# Questions at the interface: a minibinder for acetolactate synthase

A lone cysteine sits on a helix of our target, the small subunit of acetolactate synthase, amid hydrophobic side chains bordered by charged ones. Against this surface lies an 81-residue minibinder with two helices.

Target: METKQKTTVISALVENKPGVLHSVSNMFRRRGYNIESITVGHTEQKGITRMTIAVSGDERTLEQIEKQMNKLIDVVKVNTLEPETIVSRELALVKINVPDVKSRGDIINCVEVFRGRVVDVATESLMVEITGTSDKIDAFLNLMKTYGILEMARTGLTALARGVKSIRIDE

Starting binder: GLKKLLKDTVQIVKDKIDDMIDYIKTFIRVVKNLKKAYSDKKLLATILKYVTLAFKLELKDKLKDIKFTIKDFFKEAKKFS

Backbone model:
């Protein structure tokens, strides 16, 4: 019986300065943390970037990551997000091999259940936009292996807590 | 007040349930179509495995949204007592 490490989402507000991503990634590299994804983007607060980090590890490892991130000068606020209290999403673009009309129809039917969007149609391919949790995207990718994946790009997770409560600098 | 909060919450939940029912109908139709399209039982099983997993994940997410909506109503309703 193999015990699987839990994937945890950490949200960090950082200053939008050159070198901040390097500082964070270097800290992770030196300590050997297992990063599944890092998603970076501007926030509603001027000069502030949000890093959403999906990491696997035990509780001790996660505690250390939070502590070490807080020591970085340009990291303003770090929160470990509780799975039951957040909405998390990832976007993937998947280009799928479509050798015939039957396959095209079947793929489109599957895409409908995944609530995806066909964003490009070509003679022997479809491109599908799919959003959701990592499990949902993984399921879609596994299904599309049956037809053949020509190429795929996924963004990594982004996440926010449900409700009016917000993570802000002045908190 | 409280009467409007309840009315708005009920409408939101009703809309979410209607959306969920429409999604269930879509899933049933897609499964039916796939069963007709594939005679290879092993291939069909693989396809249905992942289609069904997607359906379960989407329903779980929709139910979580409904649960939160109801929880938020009770939290806000306390402000009127």

Every structure and binding effect here is inferred by computation, and none is measured. Each mutant is built from and compared with the working design, meaning the best so far. Residues named with numbers up to 81 are the binder's, and higher numbers are the target's.

## The second helix and its neighbours

Q: How would R29H with Y50L change the interaction with the target?

A: It is predicted to weaken greatly, leaving no reliable bound arrangement. Binder Arg29 starts out paired with target Glu112, while Tyr50 covers Ala139, Asn142 and Leu143. Losing either the charge or the broad ring could be responsible.

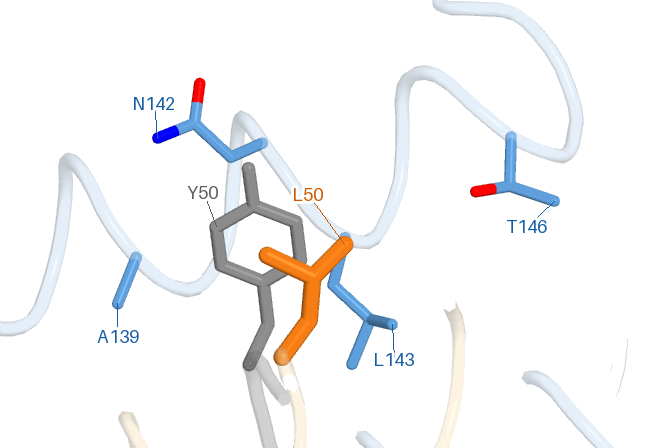
Y50L beside target Ala139, Asn142, Leu143 and Thr146, with the old side chain gray, the new one orange and target residues blue. Each close-up shows one of several predicted models, with close polar atoms joined by dashes; only those that persist from model to model count as bonds in the text.

Q: Is binding worse or better with Y50L and V51L?

A: Much worse, in the prediction, and again the binder cannot be placed with confidence. The original Val51 rests against target Cys110 and Val113. Both mutants so far share Y50L, which makes it a suspect.

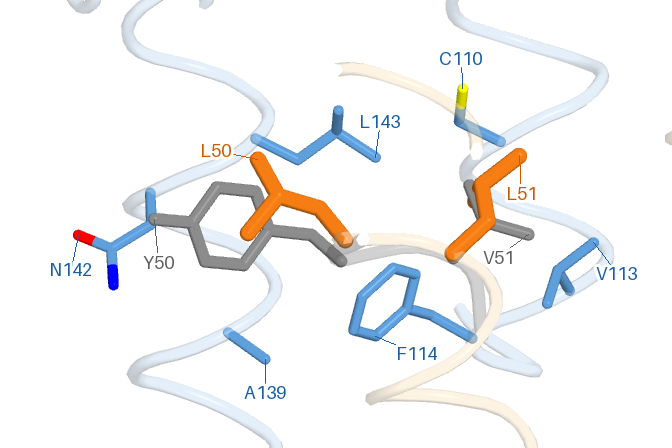
V51L and Y50L among target Cys110, Val113, Phe114, Ala139, Asn142 and Leu143.

Q: Suppose we swap in V51L with D65N. Is that an upgrade?

A: Yes, a predicted upgrade, and both changes enter the working design. Leu51 keeps valine's partners and also reaches target Phe114 and Leu143, plausibly filling the hydrophobic patch better. Asn65 replaces a salt bridge to target Arg162 with a hydrogen bond. Neither change can claim the gain alone.

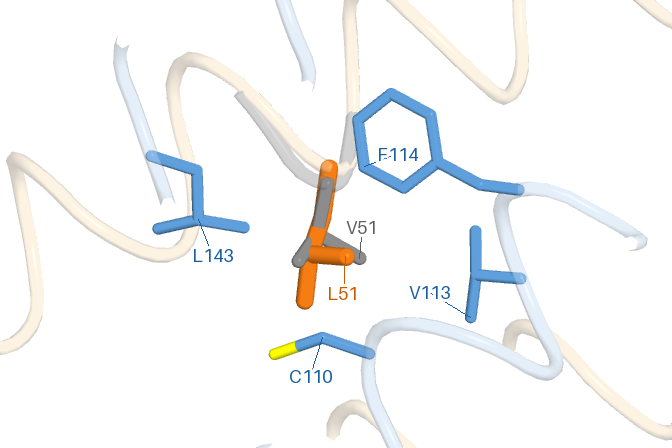
V51L against target Cys110, Val113, Phe114 and Leu143.

Q: Should E58D with K62R be avoided?

A: Not necessarily; the pair is computed to be neutral, and is not kept. The shorter acid at 58 moves its salt bridge from target Lys136 to Arg115, while position 62 still holds a positive charge near Arg115.

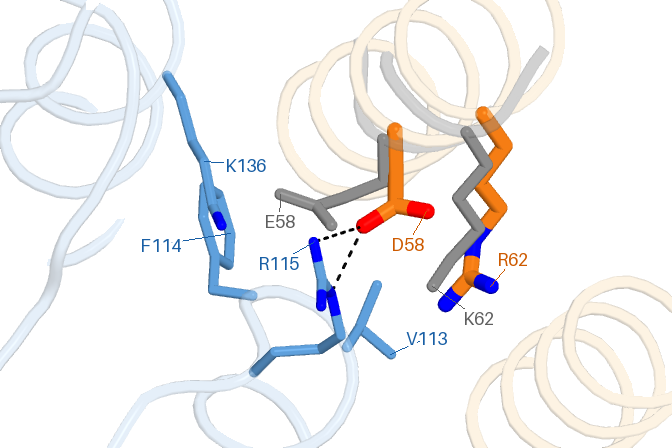
E58D and K62R near target Val113, Phe114, Arg115 and Lys136.

## The polar rim and the hydrophobic centre

Q: Is binding preserved in the A37S mutant?

A: Preserved and improved, by prediction, so Ser37 is carried forward. Alanine, at the end of the first helix, only grazes target Lys102 and Asp106. Serine hydrogen-bonds to both, and its backbone also bonds to Lys102. A small hydroxyl seems well suited to this charged rim. Elsewhere, binder Leu43 gains contact with Thr146.

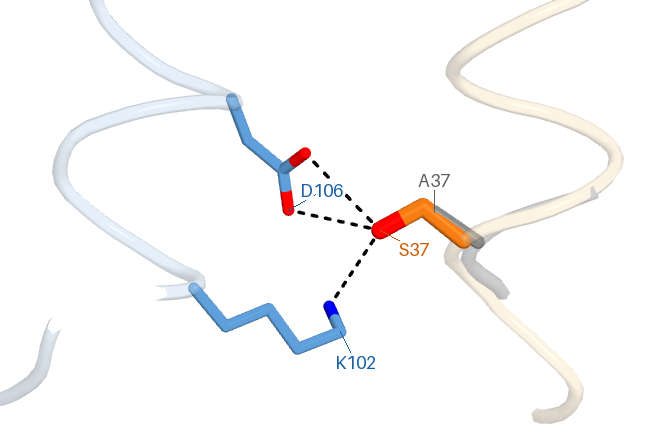
A37S beside target Lys102 and Asp106.

Q: How would D61E with N65D change the interaction?

A: Modelled binding stays about the same, and the working design stands. Glu61 retains the salt bridge to target Arg89 and Asp65 restores one to Arg162, but binder Lys64 loses Pro83 and Glu84. Gains and losses may cancel.

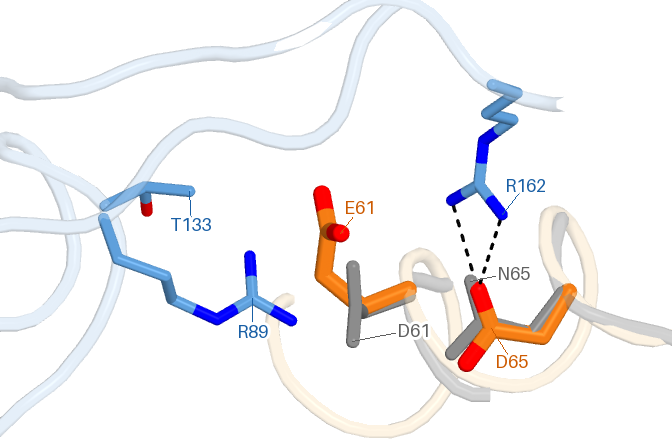
D61E and N65D near target Arg89, Thr133 and Arg162.

Q: Is binding worse or better with L51S?

A: Far worse, as computed, with no dependable placement of the binder. Leucine touches target Cys110, Val113, Phe114 and Leu143, a greasy surface that small, polar serine probably cannot cover. This single change shows how much depends on position 51.

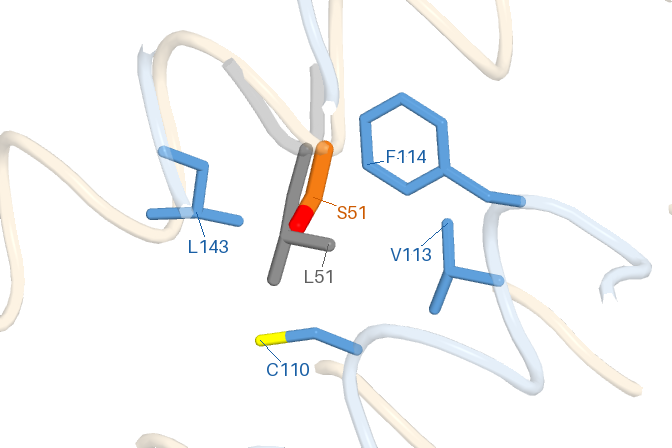
L51S against target Cys110, Val113, Phe114 and Leu143.

## The first helix and the loop

Q: Suppose we introduce T26K. Is that an upgrade?

A: No, a predicted downgrade. Like threonine, lysine leans on target Glu112, but it also brings positive charge close to Arg115. Repulsion is the likely cost.

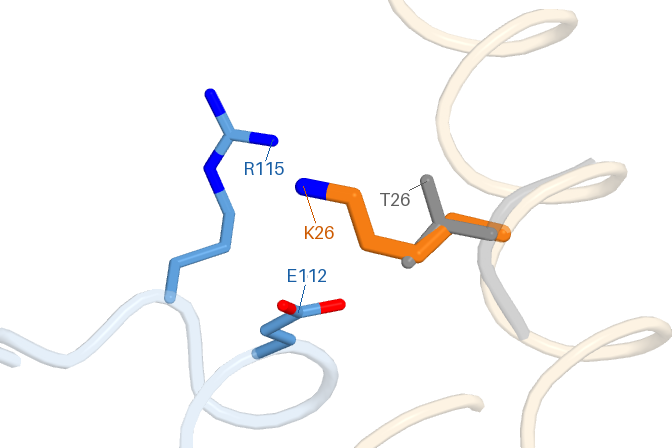
T26K beside target Glu112 and Arg115.

Q: Should the combination of Y38N, T46I and F80H be avoided?

A: No, it boosts predicted binding, and all three join the working design. In the loop, Tyr38 hydrogen-bonds to target Asp106 and Tyr147, whereas Asn38 bonds to Lys102 and Asp106. An amide can donate and accept hydrogen bonds, which may suit that pair. Ile46 only brushes Leu143 and Thr146, and His80 has no lasting target contact. Meanwhile Ser37 releases Lys102 and Leu51 loses Leu143, so the source of the gain is uncertain.

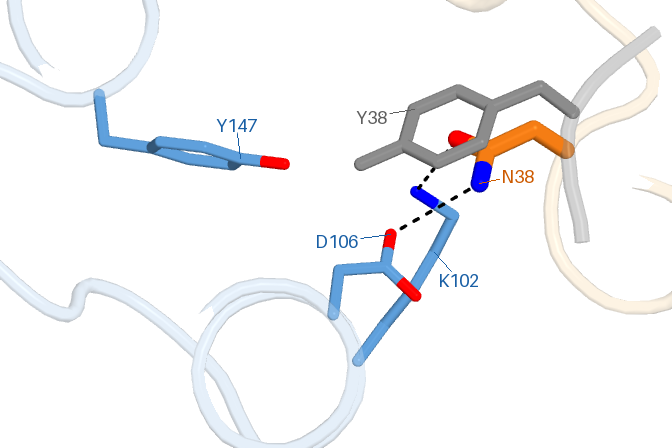
Y38N near target Lys102, Asp106 and Tyr147.

Q: Is binding preserved with N33H and L34R?

A: No, it is predicted to fall. Position 33 skims target Asn109 either way. Leu34 lies against Asp106 and Asn109, while Arg34 forms a salt bridge with Asp106 and a hydrogen bond with Tyr147. However, binder Phe27 loses Val113, Ser37 its bond to Asp106, and Asn38 its bond to Lys102. Arginine may be displacing useful neighbours.

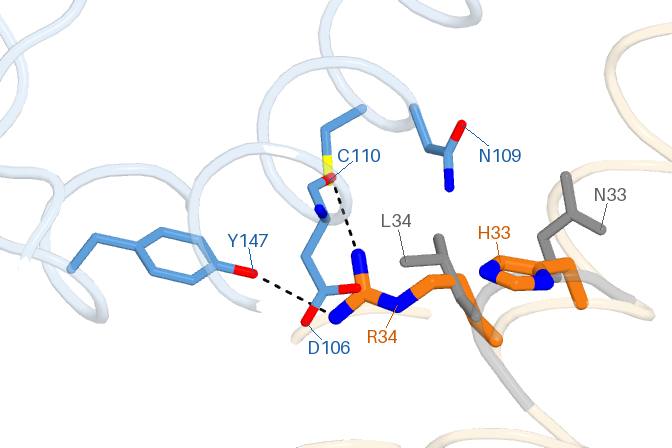
L34R and N33H near target Asp106, Asn109, Cys110 and Tyr147.

## Around target Val113 and Phe114

Q: How would L51F with A54G change the interaction?

A: It is expected to weaken sharply, and no convincing complex emerges. Leu51 and Ala54 both meet target Phe114. Phenylalanine may crowd that patch, while glycine removes a methyl group and may loosen the helix.

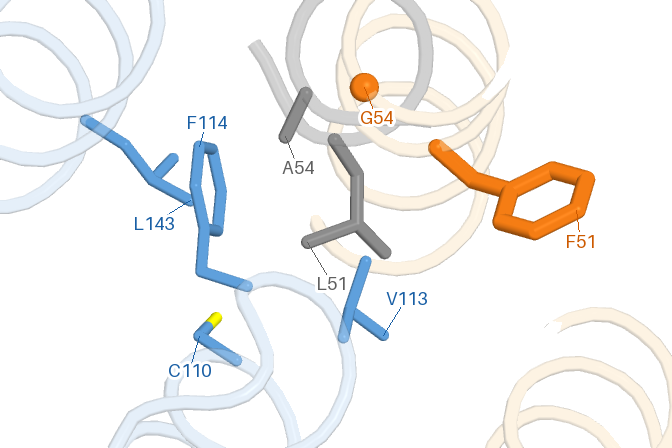
L51F and A54G against target Cys110, Val113, Phe114 and Leu143.

Q: Is binding worse or better with A54Q and N65D?

A: Much worse, as modelled. Gln54 keeps target Phe114 and reaches Lys136, but binder Leu57 and Glu58 lose their packing against that lysine. Asp65 regains its salt bridge to Arg162. Since N65D also appears in a neutral mutant, suspicion falls on the longer, polar glutamine.

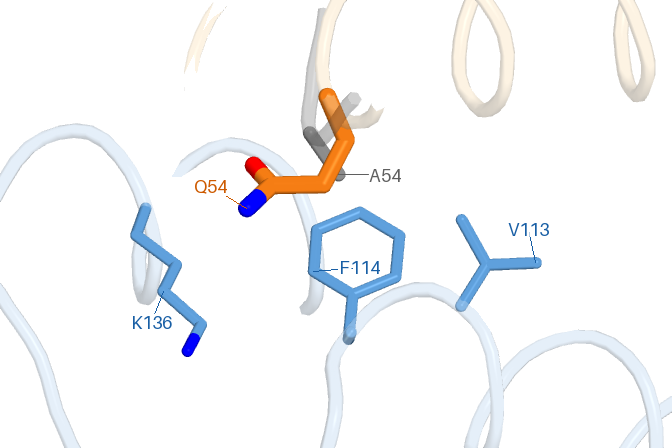
A54Q beside target Val113, Phe114 and Lys136.

Q: Suppose we swap in V30Y and K62E. Is that an upgrade?

A: No, a computed downgrade. Tyr30 adds target Glu112 to valine's contacts with Asn109 and Val113, but binder Thr26 and Arg29 lose Glu112, perhaps crowded out by the ring. Glu62 removes the like charge near Arg115, which now pairs with Glu58, yet finds no steady partner itself.

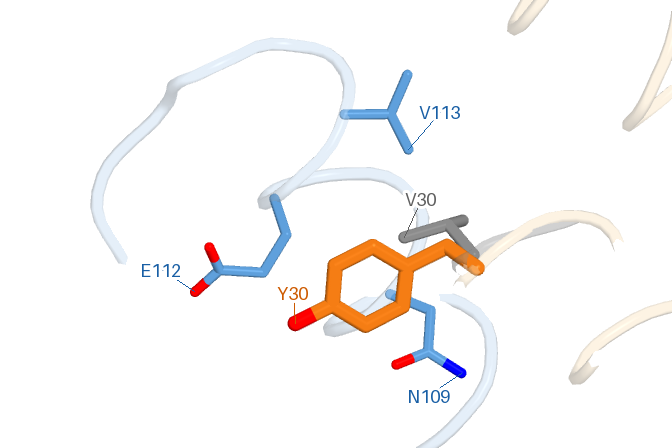
V30Y beside target Asn109, Glu112 and Val113.

Q: Should L51M with A54F be avoided?

A: Yes, predicted binding drops. Met51 keeps leucine's partners, and Phe54 spreads beyond target Phe114 to Val113, Arg115 and Lys136. On the other helix, Leu34 loses Asn109 and Ser37 its bond to Asp106. Extra bulk in the centre may shift how the binder sits.

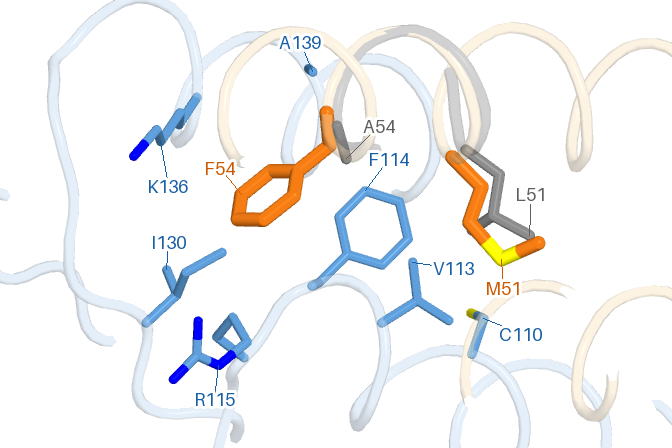
L51M and A54F among target Cys110, Val113, Phe114, Arg115 and Lys136.

Q: Is binding preserved with Y23E and L34S?

A: No, the prediction is a severe loss, with no trustworthy bound structure. Tyr23 lies against target Val113 and Arg115 and hydrogen-bonds to the Val113 backbone, while Leu34 covers Asp106 and Asn109. Replacing both probably strips the first helix of support.

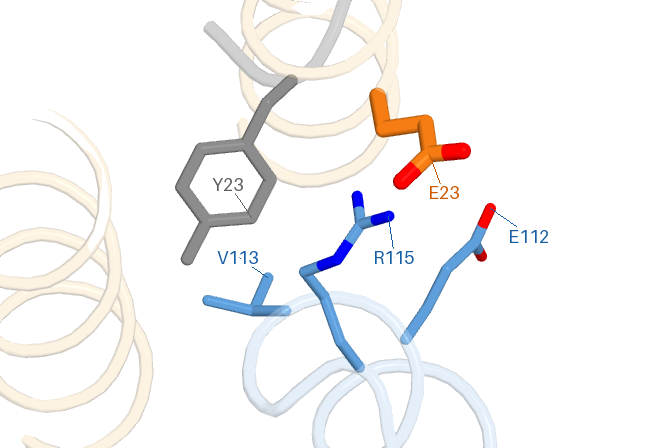
Y23E, laid onto the earlier design's pose, near target Glu112, Val113 and Arg115.

## Along target Ala139 and Leu143

Q: How would I47E with D61Q change the interaction?

A: It is predicted to weaken. Glu47 retains isoleucine's contact with target Leu143 and bonds to Tyr147, but puts negative charge near Asp106. Gln61 gives up the salt bridge to Arg89. Either electrostatic cost could matter.

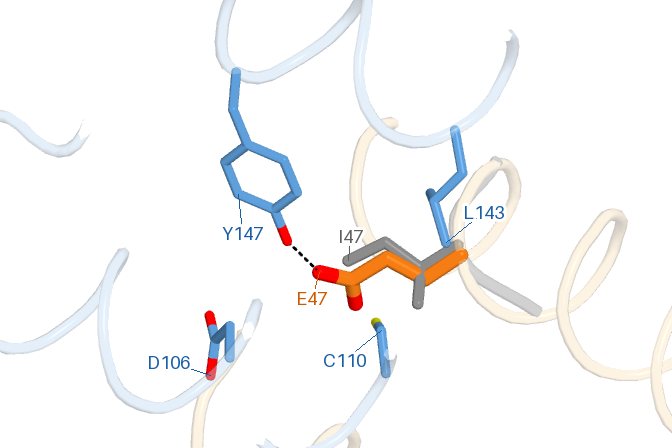
I47E near target Asp106, Cys110, Leu143 and Tyr147.

Q: Is binding worse or better with L53Y and F68I?

A: Worse, as computed. Tyr53 keeps target Ala139 and adds a hydrogen bond to Asp135. Ile68 still touches Arg162 but loses Gly163, and binder Asn65 loses its bond to Arg162. The losses at this target loop may outweigh the new bond.

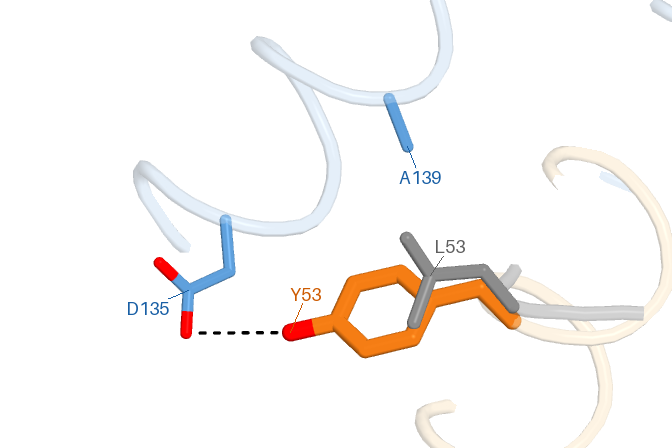
L53Y beside target Asp135 and Ala139.

Q: Suppose we introduce L53K. Is that an upgrade?

A: No, the prediction is more of a wash, so leucine stays. Lysine still rests on target Ala139, presumably through its hydrocarbon stem. Binder Glu58 gains a salt bridge to Arg115 without evident benefit.

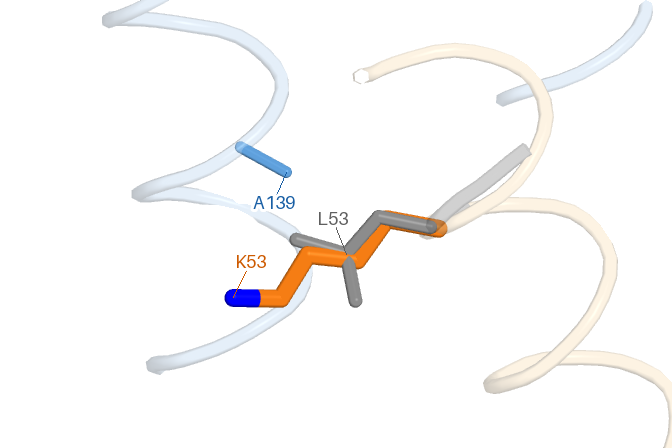
L53K beside target Ala139.

## The whole interface

The best design carries A37S, Y38N, T46I, V51L, D65N and F80H. It is predicted to bind far better than the start, with a confidently modelled interface.

Final binder: GLKKLLKDTVQIVKDKIDDMIDYIKTFIRVVKNLKKSNSDKKLLAIILKYLTLAFKLELKDKLKNIKFTIKDFFKEAKKHS

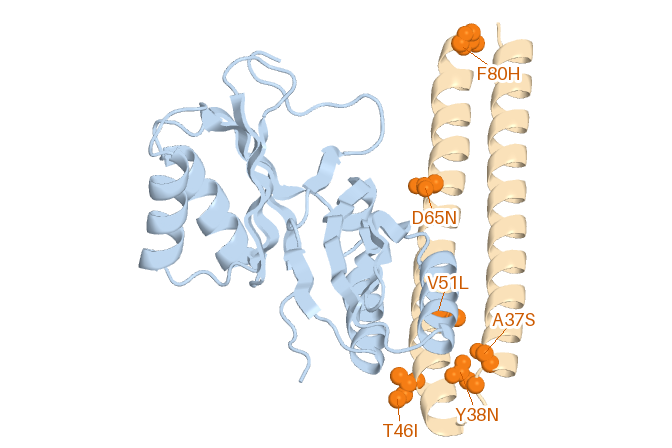
The final complex, with the target pale blue, the binder pale orange and side chains that differ from the start as orange spheres.

What does this target want? At the centre, the predictions favor leucine at binder position 51, against target Cys110, Val113 and Phe114. They also favor keeping Ala54 small and retaining Tyr23, Val30, Leu34, Ile47, Tyr50 and Phe68, although that evidence comes from combined changes.

At the rim, they favor compact hydrogen-bonding groups near target Lys102 and Asp106: serine at 37 and, less certainly, asparagine at 38. The favored design also pairs binder Arg29, Glu58 and Asp61 with target Glu112, Lys136 and Arg89, respectively, while position 53 accepts leucine or lysine.

The predictions disfavor serine at 51, lysine at 26 and, more tentatively, an acid at 47 or larger side chains at 30, 34 and 54, where new contacts come alongside the loss of existing ones.